The target is the protein ApaG from Vibrio atlanticus, and the binder is an antibody Fv with a heavy chain (HC) and a light chain (LC).

Target sequence: MDISTPCIKCQVHSKYIEEQSEPSKNRYVFAYIITIKNLSKTTVQLMSRSWLITDSNGKQLTIEGDGVVGQQPVIEANDEYTYTSGTVIETPVGVMQGHYVMTDHKGIDFITEVDPFRLAIPNILN

Starting design: VH: QVQLVQSGAEVKKPGSSVKVSCKASGGTLNSYAVNWVRQAPGQGLEWMGGIIPNYGLLNYAQKFQGRVTITADKSTSTAYMELSSLRSEDTAVYYCARSSRGFFPTLGAMSVWGQGTTVTVSS VL: QSVLTQPPSASGTPGQRVTISCSGSSSNIDFLGVNWYQQLPGTAPKLLIYDDDERPSGVPDRFSGSKSGTSASLAISGLQSEDEADYYCAASDSISITQVFGGGIKLTVL

Here is the predicted structure of the unmutated complex.
């Protein structure tokens, strides 16, 4: 099919930030560390992000904006970009998902989906 | 008692960059949110961004995206804010501020403030 | 064009109680705690109230904060001449994950 869309893979690790959280007020702070790998032969640029965060009560937070951490990184062929960001949810467990809008070397926009990942405090047993 | 000491005043030309430092004495920045807030002459407070150094957790105001870089040196408990492509409207006092609570909503409550750094952008 | 709306000025006489308002939305005022800052002329801002109604050590109890829905208020009872300052409300924004300030309100003590 269409092979002109660059192959991008995202790896995500999340971490509970206990010292910034206040469970007694239903405030659970998480960092997420995202590595965006450009597996294509051409340069791409990250333009914007869109996140949906769903907590254990079904409450949803939407995060949208240009770039990540003040940057619209250019990611060379076979290279990667890693950044850390954070969010606050009202429950000790939640799910985060979304996408990036990126631009290929011809200036054509495309979507990179990020698989849903958990935000959870340590020692949540299932 | 923690105090934040900022670098001295700067006079810059349009198109250049400025890097302001903020050093903690009597405490640390590493586990706290360190915020940068500016105030143009006769204007209100404007949040620019912040960092939690231990996590490298960064947030920036949209207005400054692409022009601001916030970093920290954990070994010296010093935070930095660099603003590039300076314009005359970037003339302001630049403050760093730290939370008083190491684990409570650090992105919002700025309990310790530096003295401010005046940056003047003129040709 | 601040995200949070404050009146530009307020006034009162010594001993009076004054209330300073701050209006926002569900994504900021009604998201996390609202903070208040006092700025005396020529000085850095000072945290006055955090998390809607909490006072840092050293802030007199004549300063109090409250929040209802998307509005927050700072009340100053027993107004004193040294209370003449600019007052800013602040909150976290859930959509952009940033801090937002009100435009500030200049309190004059007559």
């Amino acid at each position: 099919m269409d092979i002109s869309t660059p192959c991008i893979k995202c790896q995500v690790h999340s971490k509970y930030i206990e010292e910034q959280s206040e469970p007694s007020k239903n405030r659970y702070v998480f960092a997420y560390i995202i590595t965006i790998k450009n597996l294509s032969k051409t340069t791409v640029q990250l333009m914007s992000r869109s996140w949906l965060i769903t907590d254990s009560n079904g409450k949803q937070l939407t995060i949208e904006g240009d770039g990540v951490v003040g940057q619209q990184p250019v990611i060379e062929a076979n290279d990667e970009y890693t950044y850390t960001s954070g969010t606050v949810i009202e429950t000790p467990v939640g799910v985060m998902q979304g996408h990036y809008v990126m631009t290929d070397h011809k200036g054509i926009d495309f979507i990179t989906e990020v698989d849903p990942f958990r935000l959870a405090i340590p020692n949540i047993l299932n | 008692q923690v105090q934040l000491v900022q670098s001295g005043a700067e006079v810059k030309k349009p198109g250049s960059s400025v890097k302001v430092s903020c050093k903690a004495s009597g405490g640390t920045l590493n586990s706290y949110a360190v915020n940068w807030v500016r105030q143009a002459p006769g204007q209100g407070l404007e949040w620019m961004g912040g960092i939690i150094p231990n996590y490298g957790l960064l947030n920036y105001a949209q207005k400054f995206q692409g022009r601001v870089t916030i970093t920290a040196d954990k070994s010296t408990s010093t935070a930095y804010m660099e603003l590039s492509s300076l314009r005359s409207e970037d003339t302001a006092v630049y403050y760093c501020a730290r939370s008083s609570r190491g684990f409570f909503p650090t992105l919002g409550a700025m309990s310790v403030w530096g003295q401010g750094t005046t940056v003047t952008v003129s040709s | 064009q601040s995200v949070l709306t404050q009146p530009p000025s307020a006034s009162g006489t010594p001993g009076q109680r004054v209330t300073i308002s701050c209006s926002g939305s569900s994504s900021n005022i009604d998201f996390l705690g609202v903070n208040w800052y006092q700025q005396l002329p020529g000085t850095a801002p000072k945290l006055l109230i955090y998390d809607d109604d909490e006072r840092p050590s050293g802030v007199p109890d004549r300063f109090s904060g409250s929040k209802s829905g998307t509005s927050a208020s700072l009340a100053i009872s027993g107004l004193q001449s040294e209370d003449e300052a600019d007052y800013y409300c602040a909150a976290s924004d859930s959509i952009s994950i940033t801090q937002v300030f009100g435009g500030g309100i200049k309190l004059t003590v007559l």

The site spans a helical stretch around Gln20, strands carrying Arg27, Arg49, Ile63 and Ser85, and a loop around Val69. Binder residues are labelled HC or LC, and unlabelled residues belong to ApaG. Numbering runs sequentially along each chain. Nothing here is measured: all structures and effects on binding are a model's predictions.

## Variant 1

Q: Do HC Leu57Tyr and LC Ile95Asn hurt or help binding?

A: Neither, the model predicts, so the starting design remains the running best. LC Asn95 forms a backbone hydrogen bond to Arg49, while HC Tyr57 exchanges packing against Ala31 and Gly86 for Thr84. The binder shifts, gaining contacts at Val69 and losing some at Gln20, which may cancel out.

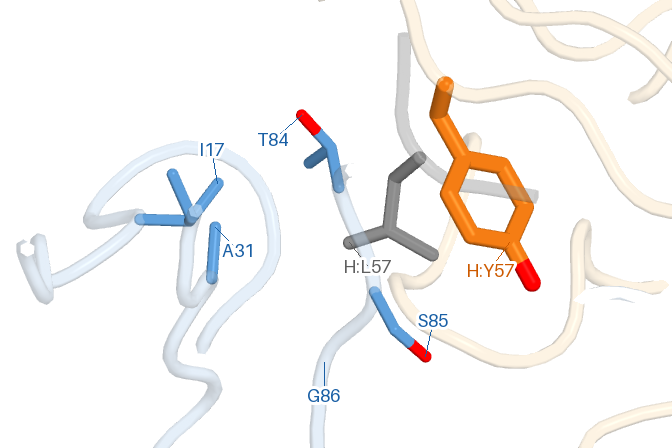
HC Leu57Tyr near Thr84 and Ser85, with the old side chain gray, the new one orange and target residues blue. Each close-up shows one of several predicted models, with close polar atoms joined by dashes; some don't hold up in repeat predictions, and the text doesn't count them.

## Variant 2

Q: Do HC Leu57Tyr and HC Ser111Ala leave binding intact?

A: No, they impair predicted binding and are dropped. HC Leu57 rests against Ala31, Ser85 and Gly86, whereas HC Ser111 has no stable contact. The variant cannot be placed reliably, so the cause is unclear.

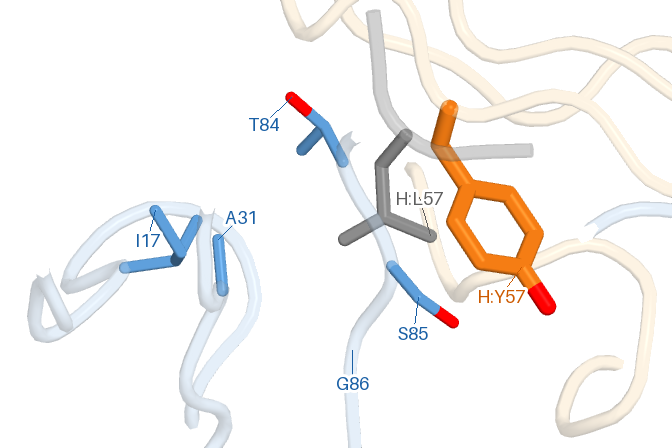
HC Leu57Tyr with Ala31, Ser85 and Gly86.

## Variant 3

Q: What do LC Ile95Asn and LC Ile97Gln do to affinity?

A: They raise predicted affinity greatly, giving a new running best. The binder shifts, and LC position 97 leaves Ile63 to hydrogen-bond with Tyr32, Arg49 and Ser85. LC Asn95, replacing an isoleucine that only grazes the target, bonds to Arg49 through its backbone and also to the backbone of Glu64.

Amides can satisfy polar groups that isoleucine cannot. Since LC Ile95Asn also appears in the neutral variant 1, the glutamine may matter more, but neither is tested alone.

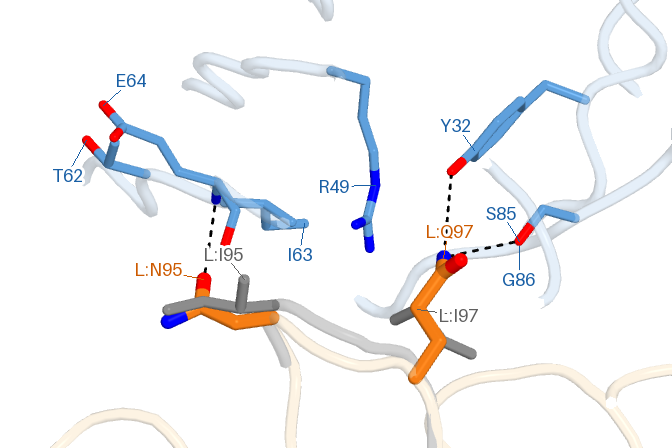
LC Ile95Asn and LC Ile97Gln among Tyr32, Arg49, Glu64 and Ser85, with the old binder overlaid on the new pose.

## Variant 4

Q: Do HC Tyr55His, HC Arg101His, HC Gly102Asn and LC Asn95Ser hurt or help?

A: They hurt predicted binding badly and are discarded. The original residues supply hydrogen bonds to Glu19, Gln20, Arg49 and Glu64, plus a salt bridge to Glu22. Disturbing them together may be too much, but no dependable structure emerges to show this.

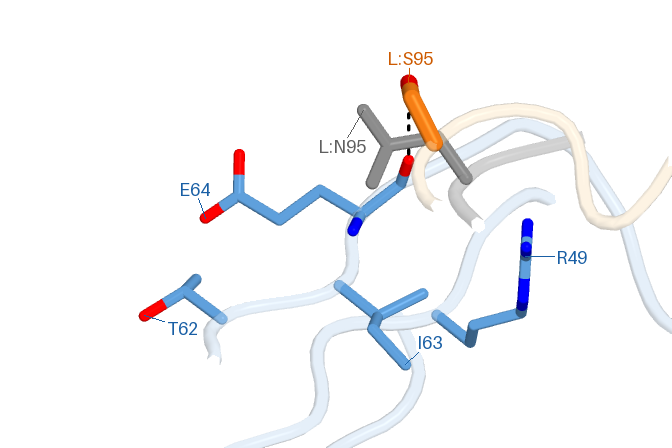
LC Asn95Ser near Arg49 and Glu64.

## Variant 5

Q: Do HC Leu57Gln and LC Gln97Glu leave binding intact?

A: Yes, and they improve it in the model, becoming the running best. LC Glu97 gives up the hydrogen bond to Tyr32 but keeps Ser85, forms a salt bridge with Arg49 and bonds to the backbone of Val69. HC Gln57 replaces packing against Thr84 with a hydrogen bond to its backbone. Pairing a carboxylate with arginine plausibly helps, although either mutation could contribute.

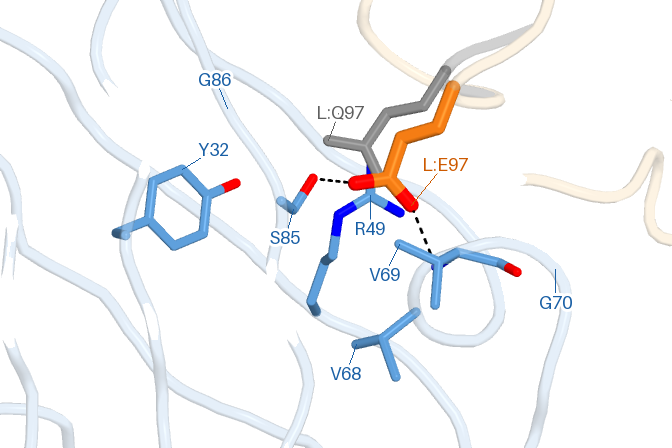
LC Gln97Glu with Arg49, Val69 and Ser85.

## Variant 6

Q: What do HC Gln57Tyr and HC Pro105Phe do to affinity?

A: They lower computed affinity, so the running best stands. HC Tyr57 trades the Thr84 hydrogen bond for packing. HC Phe105 newly reaches Gly86, but neighbouring HC Phe104 loses Ala31 and Thr84. The rigid proline may shape this loop despite having no steady contact itself.

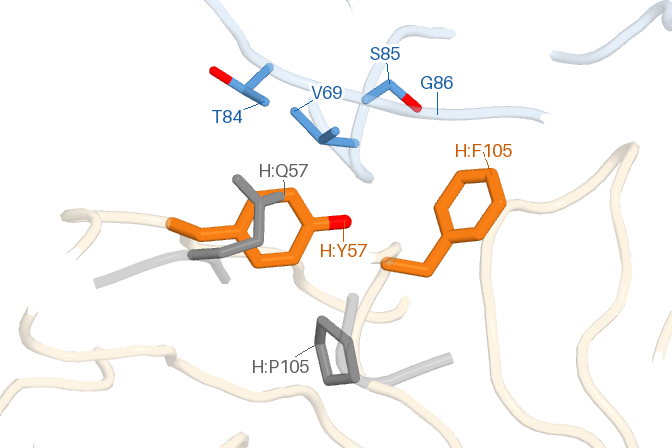
HC Gln57Tyr and HC Pro105Phe beside Thr84 and Gly86.

## Variant 7

Q: Do HC Phe104Thr and LC Glu97Tyr hurt or help?

A: They hurt modelled binding severely, and neither is kept. Threonine is probably too small to cover the patch under HC Phe104, which includes Val29, Ala31 and Gly86, and tyrosine lacks the charge that pairs with Arg49. These inferences rest on the old contacts, because the new placement is uncertain.

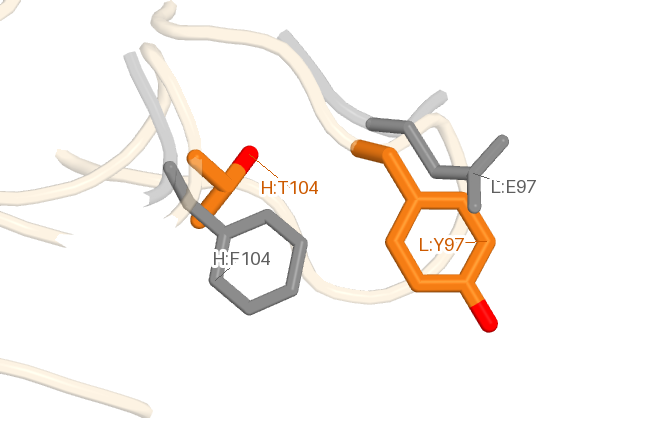
HC Phe104Thr and LC Glu97Tyr, with the old binder overlaid on the new pose and no target residue near enough to draw.

## Variant 8

Q: Do LC Ser94Asp and LC Asn95Asp leave binding intact?

A: Not quite: predicted binding slips slightly, and the running best stays. Both positions keep their contacts around Arg49, Ile63 and Glu64. Extra negative charge near Glu64 may be unfavorable, and some packing against Thr84 and Leu61 disappears elsewhere.

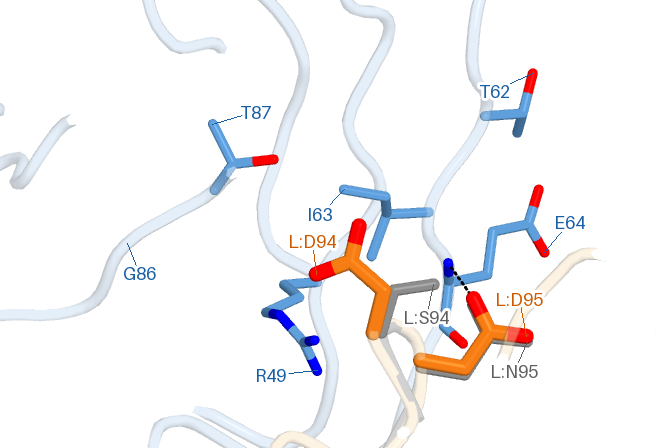
LC Ser94Asp and LC Asn95Asp near Arg49, Ile63 and Glu64.

## Variant 9

Q: What do LC Leu32Trp and LC Asp51Glu do to affinity?

A: They lower it in the prediction and are set aside. The tryptophan extends packing beyond Val88 and adds a backbone hydrogen bond to Arg27. However, LC Glu51 loses the aspartate's salt bridges to Lys25 and Arg27 while staying near negatively charged Glu22. The lost charge pairing may outweigh the added surface.

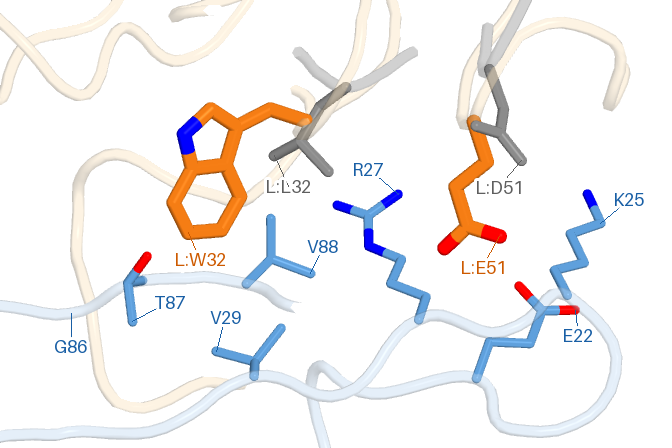
LC Leu32Trp and LC Asp51Glu with Glu22, Lys25, Arg27 and Val88.

## Variant 10

Q: Do HC Gln57Tyr, HC Arg101Lys, HC Ser111Ala and LC Phe31Tyr hurt or help?

A: They help predicted binding slightly, and all enter the running best. HC Lys101 forms a salt bridge with Glu22, whereas the arginine it replaces only brushes Glu19 and Gln20. HC Tyr57 swaps a hydrogen bond for packing at Thr84, LC Tyr31 retains Leu61, and HC Ala111 makes no lasting contact. The salt bridge is a plausible contributor, but its effect is not isolated.

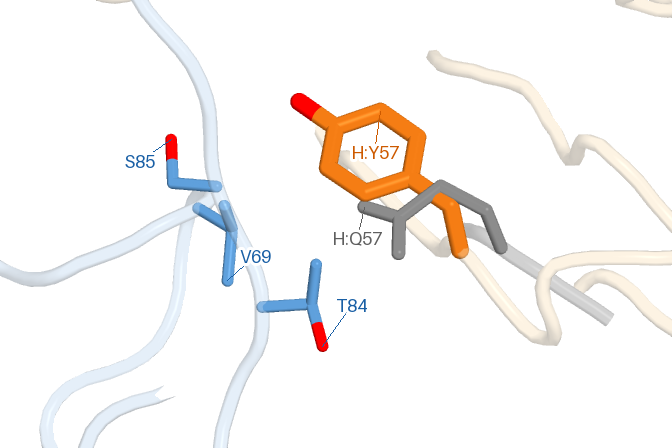
HC Gln57Tyr near Val69, Thr84 and Ser85.

## Variant 11

Q: Do HC Lys101Pro and LC Glu97Ile leave binding intact?

A: No, they sharply impair computed binding and are rejected. The salt bridges to Glu22 and Arg49 vanish, and LC Ile97 lies against Gly86 and Thr87 instead. LC Ser94 and LC Asn95 also lose their backbone bonds to Arg49, suggesting that the glutamate helps anchor its whole loop.

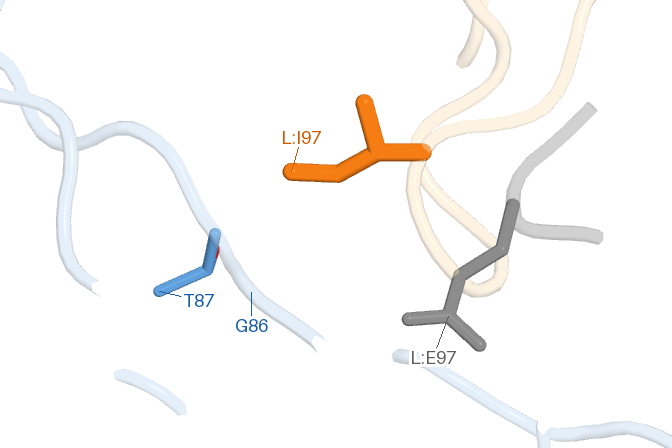
LC Glu97Ile beside Gly86 and Thr87, with the old binder overlaid on the new pose.

## Variant 12

Q: What do HC Met110Glu and LC Glu97Ile do to affinity?

A: They lower predicted affinity steeply, leaving the running best unchanged. The isoleucine merely skims Ser85 and Gly86, with none of the glutamate's polar bonds. HC position 110 has no stable target contact before or after, so contacts cannot explain any part it plays.

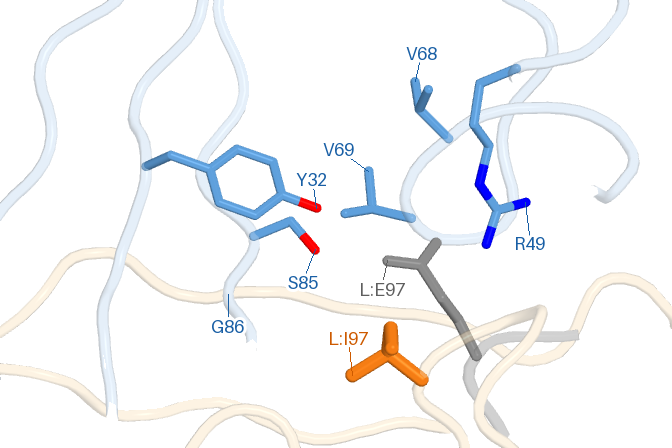
LC Glu97Ile with Arg49, Ser85 and Gly86.

## Variant 13

Q: Do HC Lys101Asn and LC Ser94Tyr hurt or help?

A: Neither: modelled binding holds steady, and they are not adopted. HC Asn101 exchanges the Glu22 salt bridge for a hydrogen bond to the backbone of Glu19. LC Tyr94 keeps the serine's contacts and adds packing against Leu61. Either the salt bridge is dispensable or the new contacts compensate.

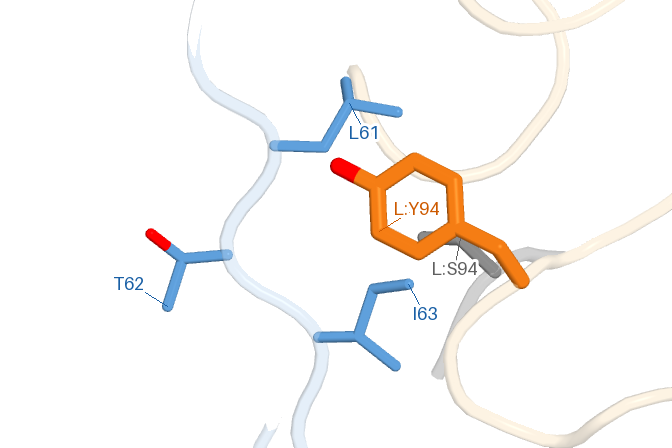
LC Ser94Tyr near Leu61 and Ile63.

## Variant 14

Q: Do HC Tyr55Asn and LC Glu97Ile leave binding intact?

A: No, predicted binding is far weaker, and both are dropped. They remove a tyrosine that touches Ile17 and hydrogen-bonds to Glu19, along with the charge facing Arg49. Those losses are likely causes, although the model finds no trustworthy arrangement for this complex.

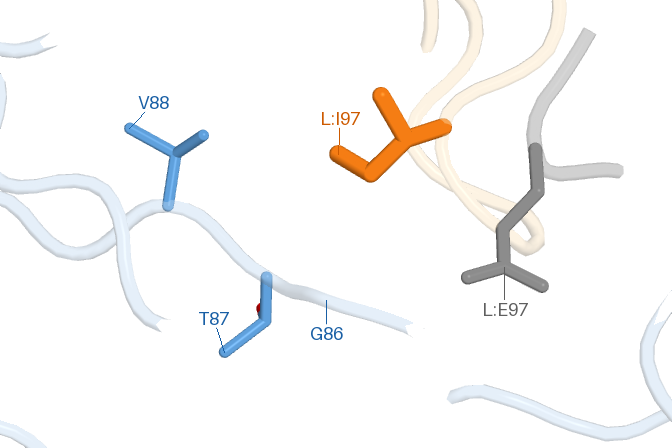
LC Glu97Ile near Gly86, Thr87 and Val88, with the old binder overlaid on the new pose.

## Variant 15

Q: What do HC Tyr57Leu, HC Ser100Leu, LC Ser92Gly and LC Glu97Ile do to affinity?

A: They lower computed affinity greatly, and none is kept. HC Leu57 still rests against Thr84, while HC position 100 and LC position 92 make no steady contacts in either form. LC Ile97 only grazes Arg49 and Ile63. Every variant carrying LC Glu97Ile fares far worse, which implicates the lost polar network, though other mutations always accompany it.

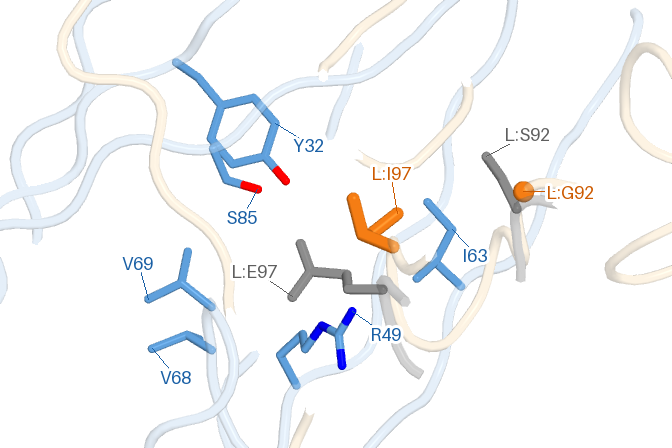
LC Glu97Ile and LC Ser92Gly with Arg49, Ile63 and Ser85.

## The overall best

Variant 10 is the best design, with predicted binding far better than the start. Its net mutations are HC Leu57Tyr, HC Arg101Lys, HC Ser111Ala, LC Phe31Tyr, LC Ile95Asn and LC Ile97Glu, and its interface is modelled with confidence.

Final sequence: VH: QVQLVQSGAEVKKPGSSVKVSCKASGGTLNSYAVNWVRQAPGQGLEWMGGIIPNYGYLNYAQKFQGRVTITADKSTSTAYMELSSLRSEDTAVYYCARSSKGFFPTLGAMAVWGQGTTVTVSS VL: QSVLTQPPSASGTPGQRVTISCSGSSSNIDYLGVNWYQQLPGTAPKLLIYDDDERPSGVPDRFSGSKSGTSASLAISGLQSEDEADYYCAASDSNSETQVFGGGIKLTVL

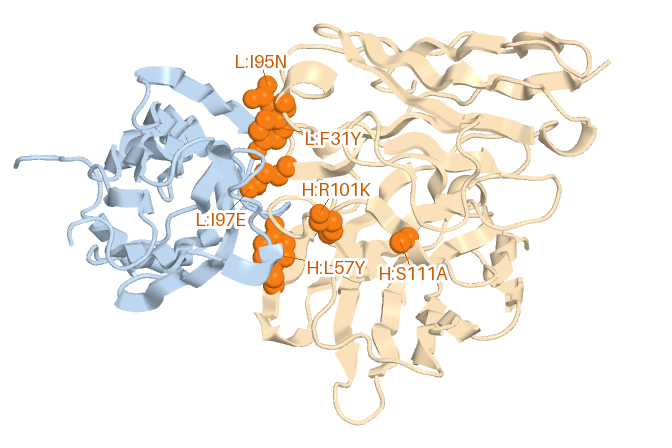
The final complex, with ApaG pale blue, the binder pale orange and side chains that differ from the start as orange spheres.

## What ApaG wants from a binder

The predictions chiefly favor a polar LC CDR3 loop around Arg49. LC Glu97 supplies the opposite charge and hydrogen-bonds to Val69 and Ser85. LC Ser94 and LC Asn95 hold Arg49 through their backbones, and the asparagine also engages Glu64.

Around that core, they favor aromatic side chains: HC Phe104 over Ala31 and Gly86, and HC Tyr55 beside Ile17 and Glu19. A short acid at LC position 51 suits Arg27. HC positions 57 and 101 appear more tolerant, accepting glutamine or tyrosine at the former and arginine, lysine or asparagine at the latter.

The predictions argue against isoleucine or tyrosine at LC position 97, shrinking HC Phe104, replacing HC Pro105, lengthening LC Asp51 and, more mildly, adding acids near Glu64. Because every variant combines mutations, each of these preferences remains an inference.